Scientist: The target is an archaeal nucleotidyltransferase: MRIYNLPSEDREKIKKRITDFLINRKEVLFAYIHGSFIENRPFRDIDVAIYVDGDHDLAYELEMEEELTWFVGFPVDVRVINDAPVTFRFKALEGELLFSRDDNARCEFEEGTLREYHDYSYYLRRYGRDLLGI

The starting nanobody is: QVQLVESGGGVVQPGRSLRLSCAASGFAVKDDVMGWYRQAPGKQRELVASINSYESFTNYADSVKGRFTISRDNSKNTMYLQMNSLKPEDTAVYYCAKPDYDSPGYSVYWGQGTQVTVSS

The predicted pose of the binder on its target:
Amino acid sequence: MRIYNLPSEDREKIKKRITDFLINRKEVLFAYIHGSFIENRPFRDIDVAIYVDGDHDLAYELEMEEELTWFVGFPVDVRVINDAPVTFRFKALEGELLFSRDDNARCEFEEGTLREYHDYSYYLRRYGRDLLGI
Amino acid sequence: QVQLVESGGGVVQPGRSLRLSCAASGFAVKDDVMGWYRQAPGKQRELVASINSYESFTNYADSVKGRFTISRDNSKNTMYLQMNSLKPEDTAVYYCAKPDYDSPGYSVYWGQGTQVTVSS
Repeated sequence: MRIYNLPSEDREKIKKRITDFLINRKEVLFAYIHGSFIENRPFRDIDVAIYVDGDHDLAYELEMEEELTWFVGFPVDVRVINDAPVTFRFKALEGELLFSRDDNARCEFEEGTLREYHDYSYYLRRYGRDLLGI
Repeated sequence: QVQLVESGGGVVQPGRSLRLSCAASGFAVKDDVMGWYRQAPGKQRELVASINSYESFTNYADSVKGRFTISRDNSKNTMYLQMNSLKPEDTAVYYCAKPDYDSPGYSVYWGQGTQVTVSS
């Protein structure tokens, strides 16, 4: 897997390409970018998390990933976060919001994720630290 | 000005091959991202294959992997789609496409399309 290292200005242009593509997809209610790409460090791919209205499956994620990679010009890893594990949902929230067209759904998602993550991390620290290798 | 002109479509029997061409002008294919889309009657347009000149890699839809090959000839400023082992479900209008990063919002340059029909 190739490693890319782009200046911040080019990363902002690429974020705009991702946002422009995703806003055109009306089923996408809101989206986040996260991972090494937004940390201004070398990256292998661009991590994008999307919340969608309606049904979604693995084929949907693969098709979005292919079209985004084509449109953006760099490898994009797309994941639907509606029902993703809480640790992944929290990782998306540590990133940057790209856009939202449904702020009520987004606020419910964020509050629910933060509440669930607090409960999860409490049990992890007390009873299950070794399971995650932290 | 960017222009994309497809050619090479036709009517073929299942199991046969076709090669599509996309002649480009207004930019150099060696420096750009390009792709092939197709649209079957009553269906949404779908990405079939893409080539990224800066990253030296290609991507394919699962339905065409192992059968289709995207390539380019920089001296002719032309992109190709070699379509082998054609099936009736490959019947569609095939479009050459290039992202337009200079326009605001989501924008793509499209060719006029070339018809591919696979039937007995």

All structures and binding effects here are computed, not measured.

Numbering each chain sequentially, what is the impact of the binder mutation Gly105Thr?

Colleague: Predicted binding strength decreases. In CDR3, glycine grazes target Asp20, while threonine grazes Asn24. Binder Tyr54 and Phe57 gain contacts, but Leu47, Ala97 and Tyr106 lose some, so the added side chain may disturb how the loop sits.

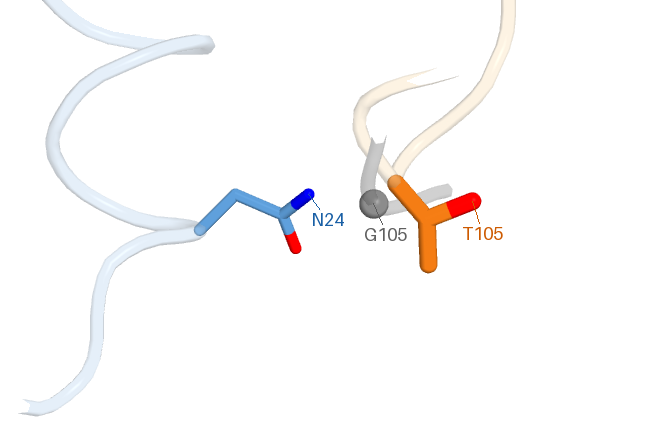
Gly105Thr near target Asn24, with the old binder laid onto the new pose, the old residue gray, the new orange and the target blue. Each close-up shows one of several predicted models, with close polar atoms joined by dashes; a bond that most other predictions lack is treated as absent in the text.

Scientist: What does Val33Ala + Glu55Asn + Tyr106Gly do to binding?

Colleague: It weakens predicted binding. Alanine in CDR1 loses valine's packing against target Trp70, and asparagine in CDR2 lets go of Tyr4. Glycine gives up the tyrosine ring's packing against target Phe21, Asn24 and Phe71. Reduced burial is a plausible cause, though the mutations cannot be judged separately.

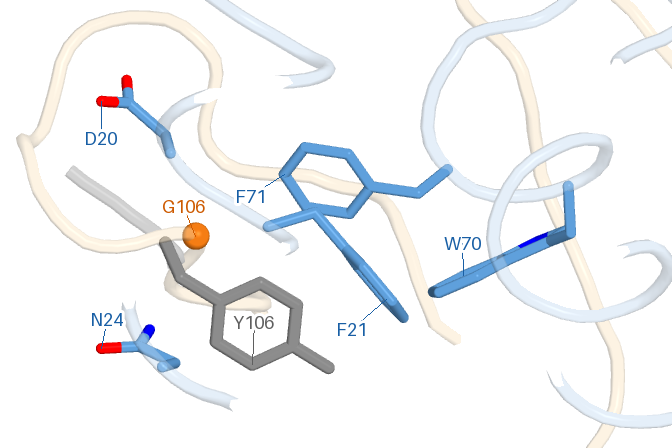
Tyr106Gly with target Asp20, Phe21, Asn24, Trp70 and Phe71.

Scientist: True or false: with Val33Leu, the nanobody binds less well than the incumbent, our best design so far.

Colleague: True, it is predicted to bind far less well. Valine rests against target Trp70, whereas the leucine variant cannot be placed reliably. Both side chains are hydrophobic, which suggests that size or shape matters here.

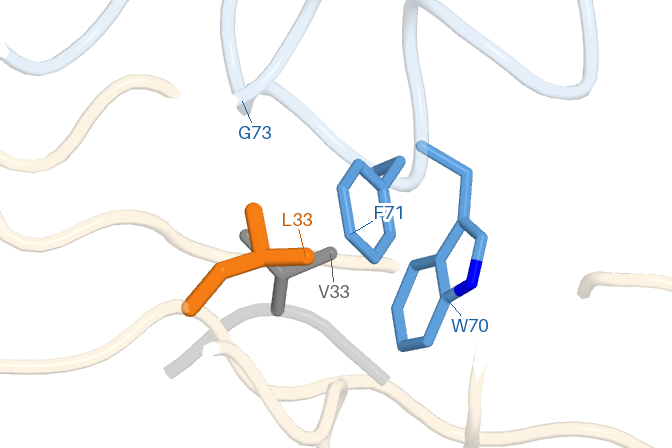
Val33Leu with target Trp70, Phe71 and Gly73.

Scientist: How does Glu55Val + Lys98Ser + Pro99Phe affect binding strength?

Colleague: Predicted strength falls sharply, and no dependable pose emerges. In the incumbent, Glu55 meets target Tyr4, Lys98 skims Trp70, and Pro99 lies against Trp70 and Phe71. Proline may shape CDR3 around those rings, but any of the mutations could be responsible.

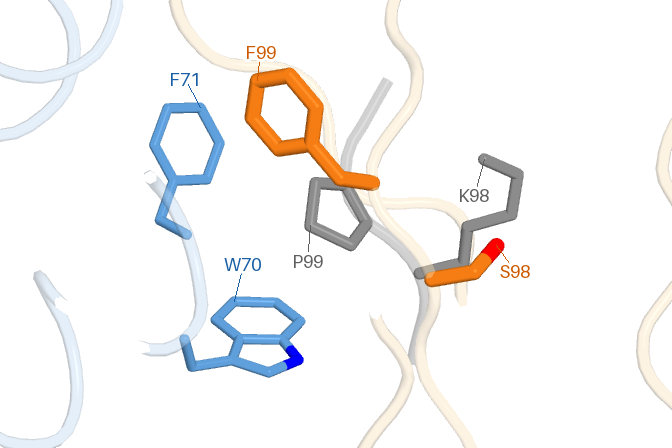
Pro99Phe and Lys98Ser laid onto the earlier pose, beside target Trp70 and Phe71.

Scientist: What does Met34Ile + Phe57His + Tyr101Asp do?

Colleague: Nothing notable; predicted binding holds steady, so the incumbent stays. Aspartate trades tyrosine's packing on target Arg17 and Phe71, and its hydrogen bond to the Phe71 backbone, for salt bridges to Lys13 and Arg17. Histidine contacts target Arg2 and Tyr4 instead of Thr69, while binder position 34 remains marginal. Gains and losses may cancel.

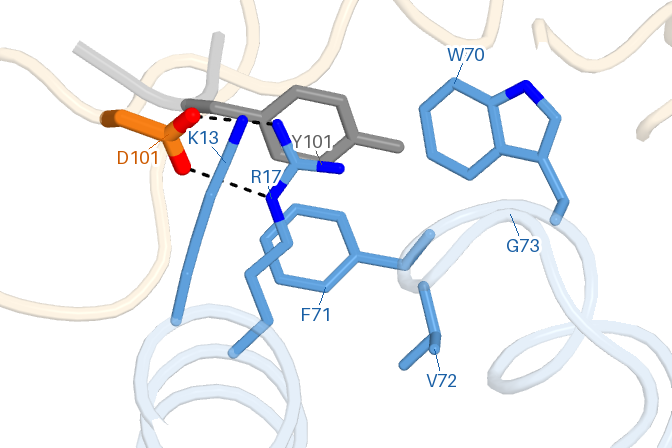
Tyr101Asp with target Lys13, Arg17 and Trp70 through Gly73.

Scientist: True or false: Gly35Met binds less well than the incumbent.

Colleague: True, far less well in the prediction, with no trustworthy placement. This CDR1 glycine lies just within reach of target Trp70, so methionine probably fills space that the indole ring needs.

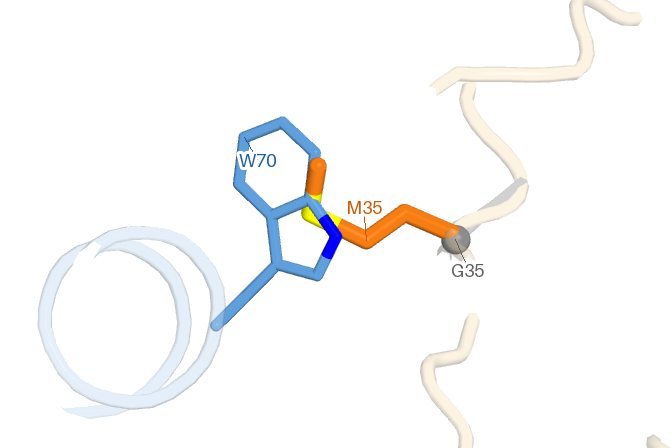
Gly35Met laid onto the earlier pose, beside target Trp70.

Scientist: What is the impact of Ala28Thr?

Colleague: Predicted binding strength increases, making this the incumbent. Neither residue at this CDR1 position keeps contact with the target, but the pose shifts. Binder Tyr54 gains a hydrogen bond to target Asp10, and binder Ser56 meets Tyr4 and bonds through its backbone to Arg2. Binder Leu47 and Val108 lose some packing. The effect appears indirect.

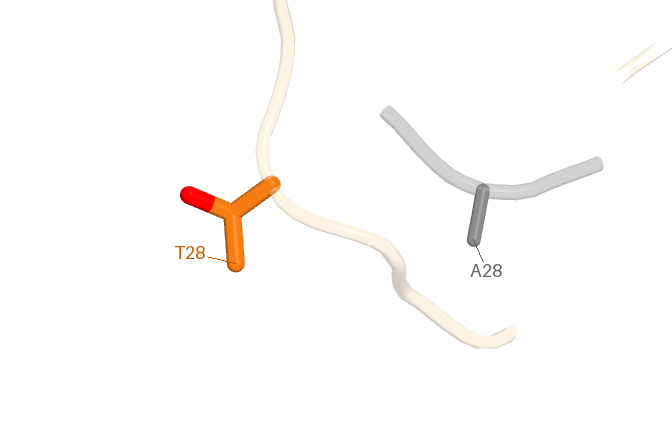
Ala28Thr, with the old binder laid onto the new pose and no target residue close enough to draw.

Scientist: What does Val33Tyr + Ser50Met + Ser56Leu do to binding?

Colleague: It greatly weakens predicted binding, leaving the pose uncertain. Binder Val33 and Ser50 both adjoin target Trp70, so enlarging them together may crowd it. Replacing Ser56 could also disturb the contacts with target Arg2 and Tyr4.

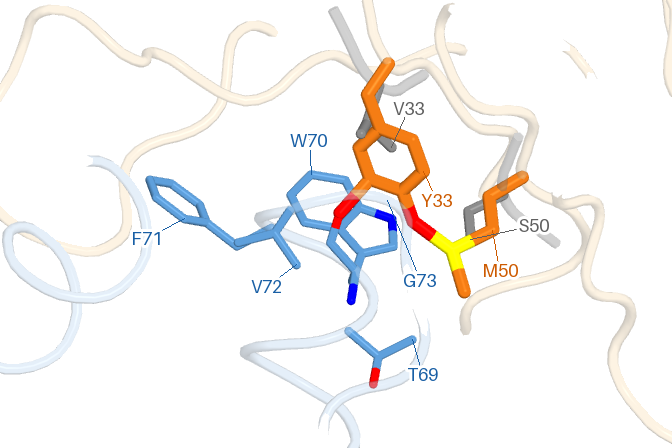
Val33Tyr and Ser50Met with target Thr69 through Gly73.

Scientist: True or false: Glu55Asp falls short of the incumbent.

Colleague: True, it is predicted to bind less well. The charge stays and the side chain shortens, but neither residue holds on to the target in this pose. Binder Tyr37 even gains a hydrogen bond to target Trp70, so the contacts do not explain the decline.

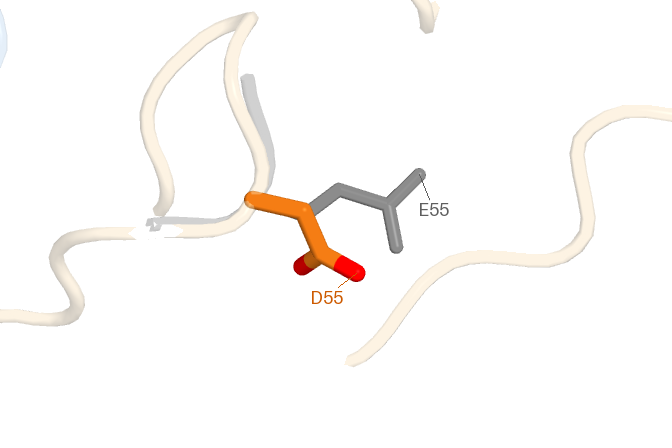
Glu55Asp, with no target residue close enough to draw.

Scientist: How does Val33Ile + Gly105Asp + Val108Phe affect binding strength?

Colleague: Predicted strength drops steeply. Isoleucine keeps target Trp70 and adds Gly73, phenylalanine presses on Trp70 where valine only brushed it, and aspartate merely skims Asn24. Binder Ala97, however, loses its packing on that tryptophan. Extra bulk may add contacts while spoiling the fit.

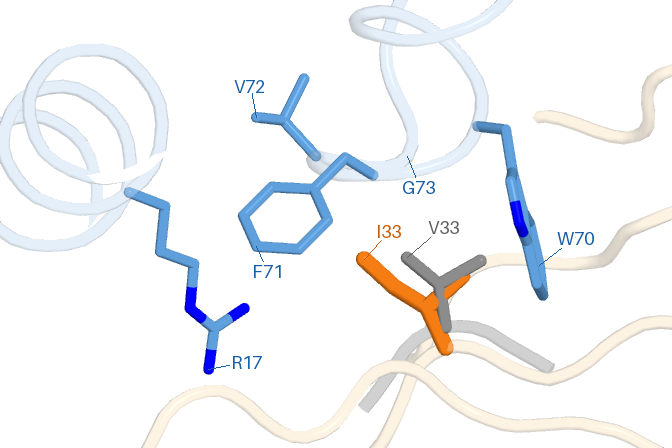
Val33Ile with target Arg17 and Trp70 through Gly73.

Scientist: What does Val108Thr do?

Colleague: It strengthens predicted binding and is carried forward. Threonine keeps valine's branched shape at this CDR3 position but swaps a methyl for a hydroxyl. Both only graze target Trp70, so the contacts leave the gain unexplained.

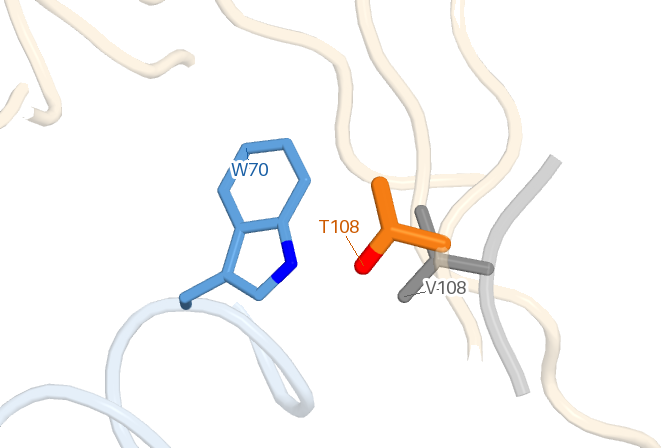
Val108Thr beside target Trp70.

Scientist: True or false: Lys98Leu + Pro104Leu + Tyr106Ala binds less well than the incumbent.

Colleague: False; it is predicted to bind better, and all three are kept. Leu104 retains proline's packing on target Asp20 and Asn24, but loses Phe21, Phe71 and a backbone hydrogen bond to Asn24. Alanine gives up tyrosine's packing and hydrogen bond at target Asn24. Leu98, like lysine, hardly reaches target Trp70. Removing a positive charge or reshaping CDR3 might help, but these contacts do not account for the improvement.

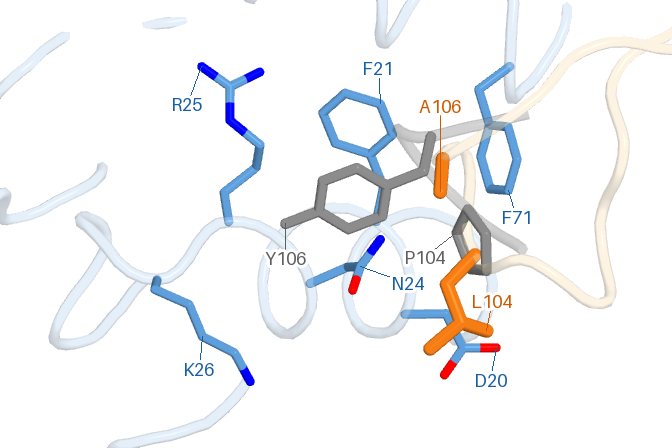
Pro104Leu and Tyr106Ala with target Asp20, Phe21, Asn24 and Phe71.

Scientist: What is the impact of Ser50Asn + Asn52Leu + Phe57Pro?

Colleague: Predicted binding strength decreases greatly. Asn50 still meets target Trp70, but leucine cannot make Asn52's hydrogen bond to the target's Gly73 backbone. Phenylalanine spans target Tyr4, Thr69, Gly73, Phe74 and Pro75, whereas proline keeps only Tyr4. Binder Tyr54 also loses its bond to Asp10. Together these losses probably loosen CDR2's hold.

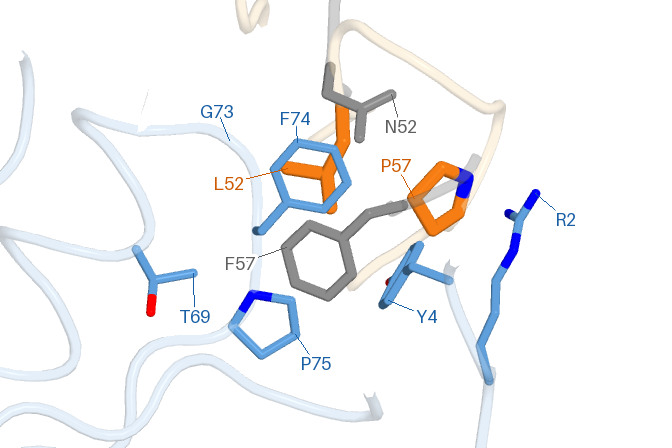
Phe57Pro and Asn52Leu with target Arg2, Tyr4, Thr69 and Gly73 through Pro75.

Scientist: What does Val33Ile + Leu98Lys + Gly105Asp do to binding?

Colleague: It weakens predicted binding severely. Position 33 moves from target Trp70 to Val72 and Gly73, while positions 98 and 105 stay peripheral. Target Arg17 loses its salt bridge with binder Asp32 and its hydrogen bond to the Asp31 backbone. Val33Ile and Gly105Asp now share two large declines, though neither is isolated.

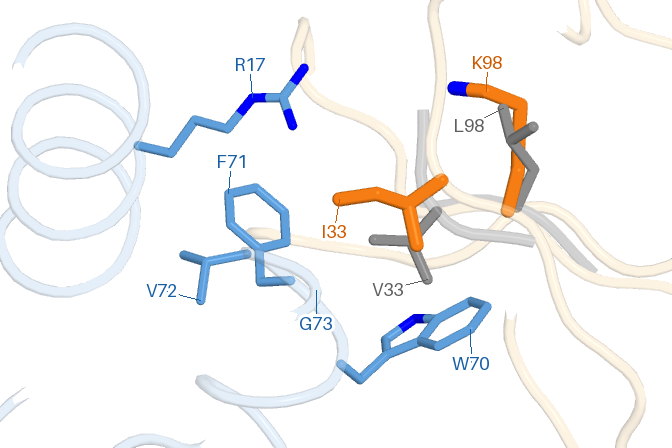
Val33Ile and Leu98Lys with target Arg17 and Trp70 through Gly73.

Scientist: True or false: Leu104Phe binds less well than the incumbent.

Colleague: False; it is predicted to bind about as well, and leucine stays. Both lie against target Asp20 and Asn24, so an aromatic ring seems to add little on this polar stretch of helix.

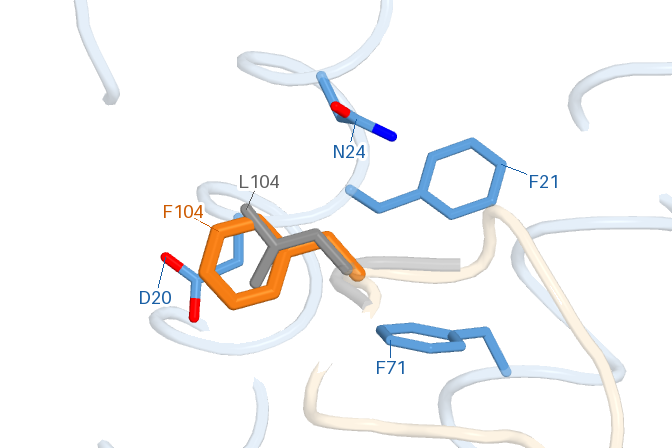
Leu104Phe with target Asp20, Phe21, Asn24 and Phe71.

Scientist: How does Ser56Ile affect binding strength?

Colleague: Predicted strength decreases. Isoleucine preserves the backbone hydrogen bond to target Arg2 and the packing on Tyr4, and adds Phe74. The contacts offer no explanation, although a branched side chain might strain CDR2.

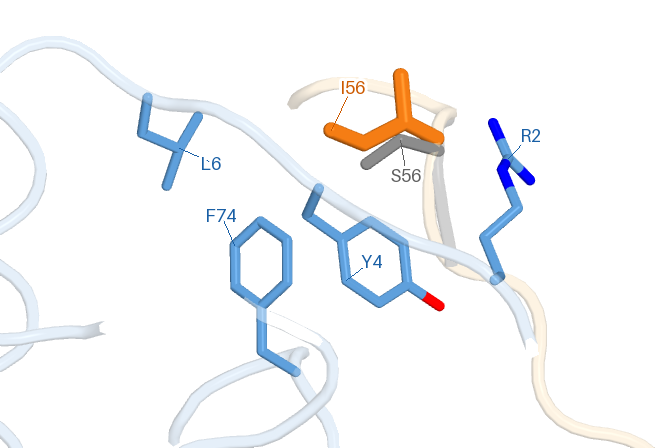
Ser56Ile with target Arg2, Tyr4, Leu6 and Phe74.

Scientist: What does Ser50Tyr do?

Colleague: Predicted binding holds steady, and serine stays. Tyrosine keeps contact with target Trp70, hydrogen-bonds to its backbone and reaches Thr69, but binder Leu47 loses its packing on Trp70. It looks like an even exchange, and suggests that position 50 can accept bulk.

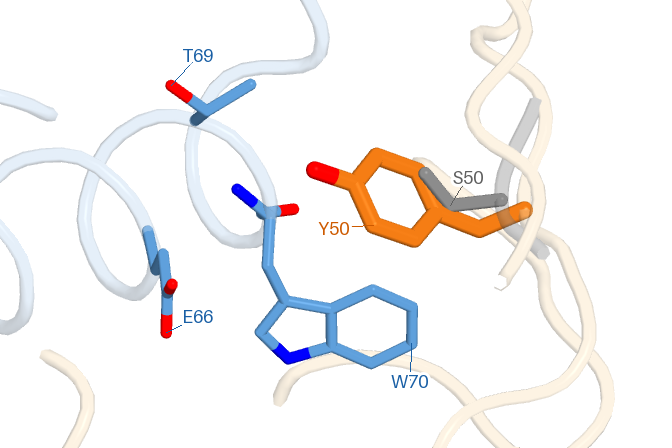
Ser50Tyr with target Glu66, Thr69 and Trp70.

Scientist: True or false: Ser50Phe + Asn52Leu + Pro99Gln falls short of the incumbent.

Colleague: True, predicted binding is far weaker, with no reliable pose. Since position 50 tolerates tyrosine, the likelier causes are losing Asn52's hydrogen bond to target Gly73 or Pro99's fit against target Trp70 and Phe71.

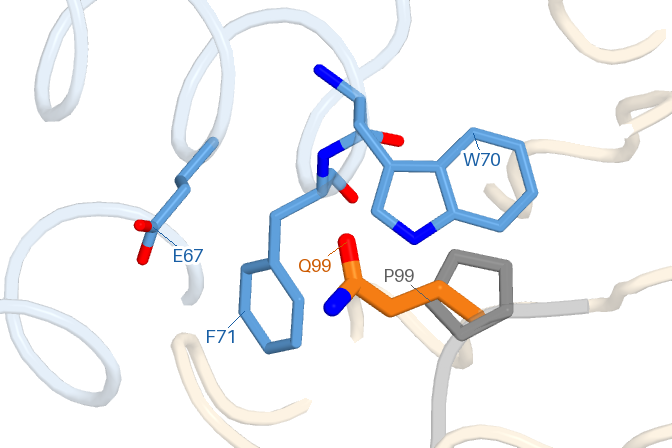
Pro99Gln laid onto the earlier pose, beside target Glu67, Trp70 and Phe71.

Scientist: Which design is best overall?

Colleague: The one carrying Ala28Thr + Lys98Leu + Pro104Leu + Tyr106Ala + Val108Thr, which is predicted to bind far better than the start: QVQLVESGGGVVQPGRSLRLSCAASGFTVKDDVMGWYRQAPGKQRELVASINSYESFTNYADSVKGRFTISRDNSKNTMYLQMNSLKPEDTAVYYCALPDYDSLGASTYWGQGTQVTVSS

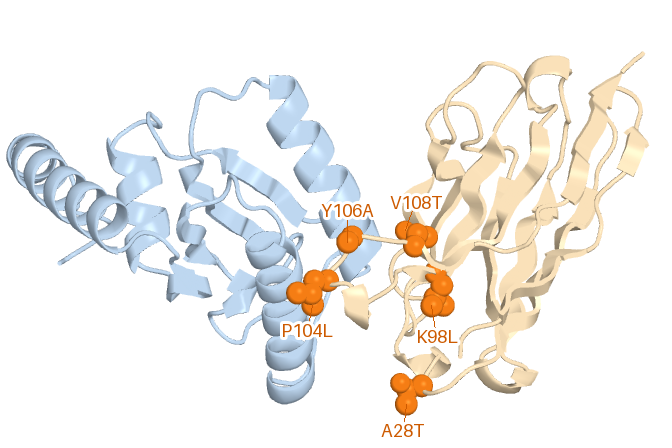
The final complex, with the target pale blue, the binder pale orange and the side chains that differ from the start as orange spheres.

Scientist: What does this target want from a binder?

Colleague: The predictions favor a snug, mostly nonpolar cradle for target Trp70, built from binder Val33, Ser50, Ala97 and Pro99 with framework Tyr37 and Leu47. Valine at 33 and glycine at 35 look worth keeping, while 50 accepts serine or tyrosine.

In CDR2, they favor Asn52 hydrogen-bonding to the target's Gly73 backbone, a small Ser56, and the rings of Tyr54 and Phe57 around target Phe74, with Tyr54 also bonding to Asp10. Target Arg17 is met by the binder's Asp31 backbone, acidic Asp32 and aromatic Tyr101, though aspartate at 101 with histidine at 57 is tolerated in one combination. Binder position 104 takes leucine or phenylalanine against target Asp20 and Asn24. Threonines at 28 and 108 help without close contact, and Leu98, Leu104 and Ala106 help as a set.

The predictions argue against enlarging binder positions 33 or 35, replacing Gly105, or introducing Asp55 or Ile56. Combinations that remove Asn52 or Pro99 also fare badly. Extra contacts alone are a poor guide to stronger predicted binding.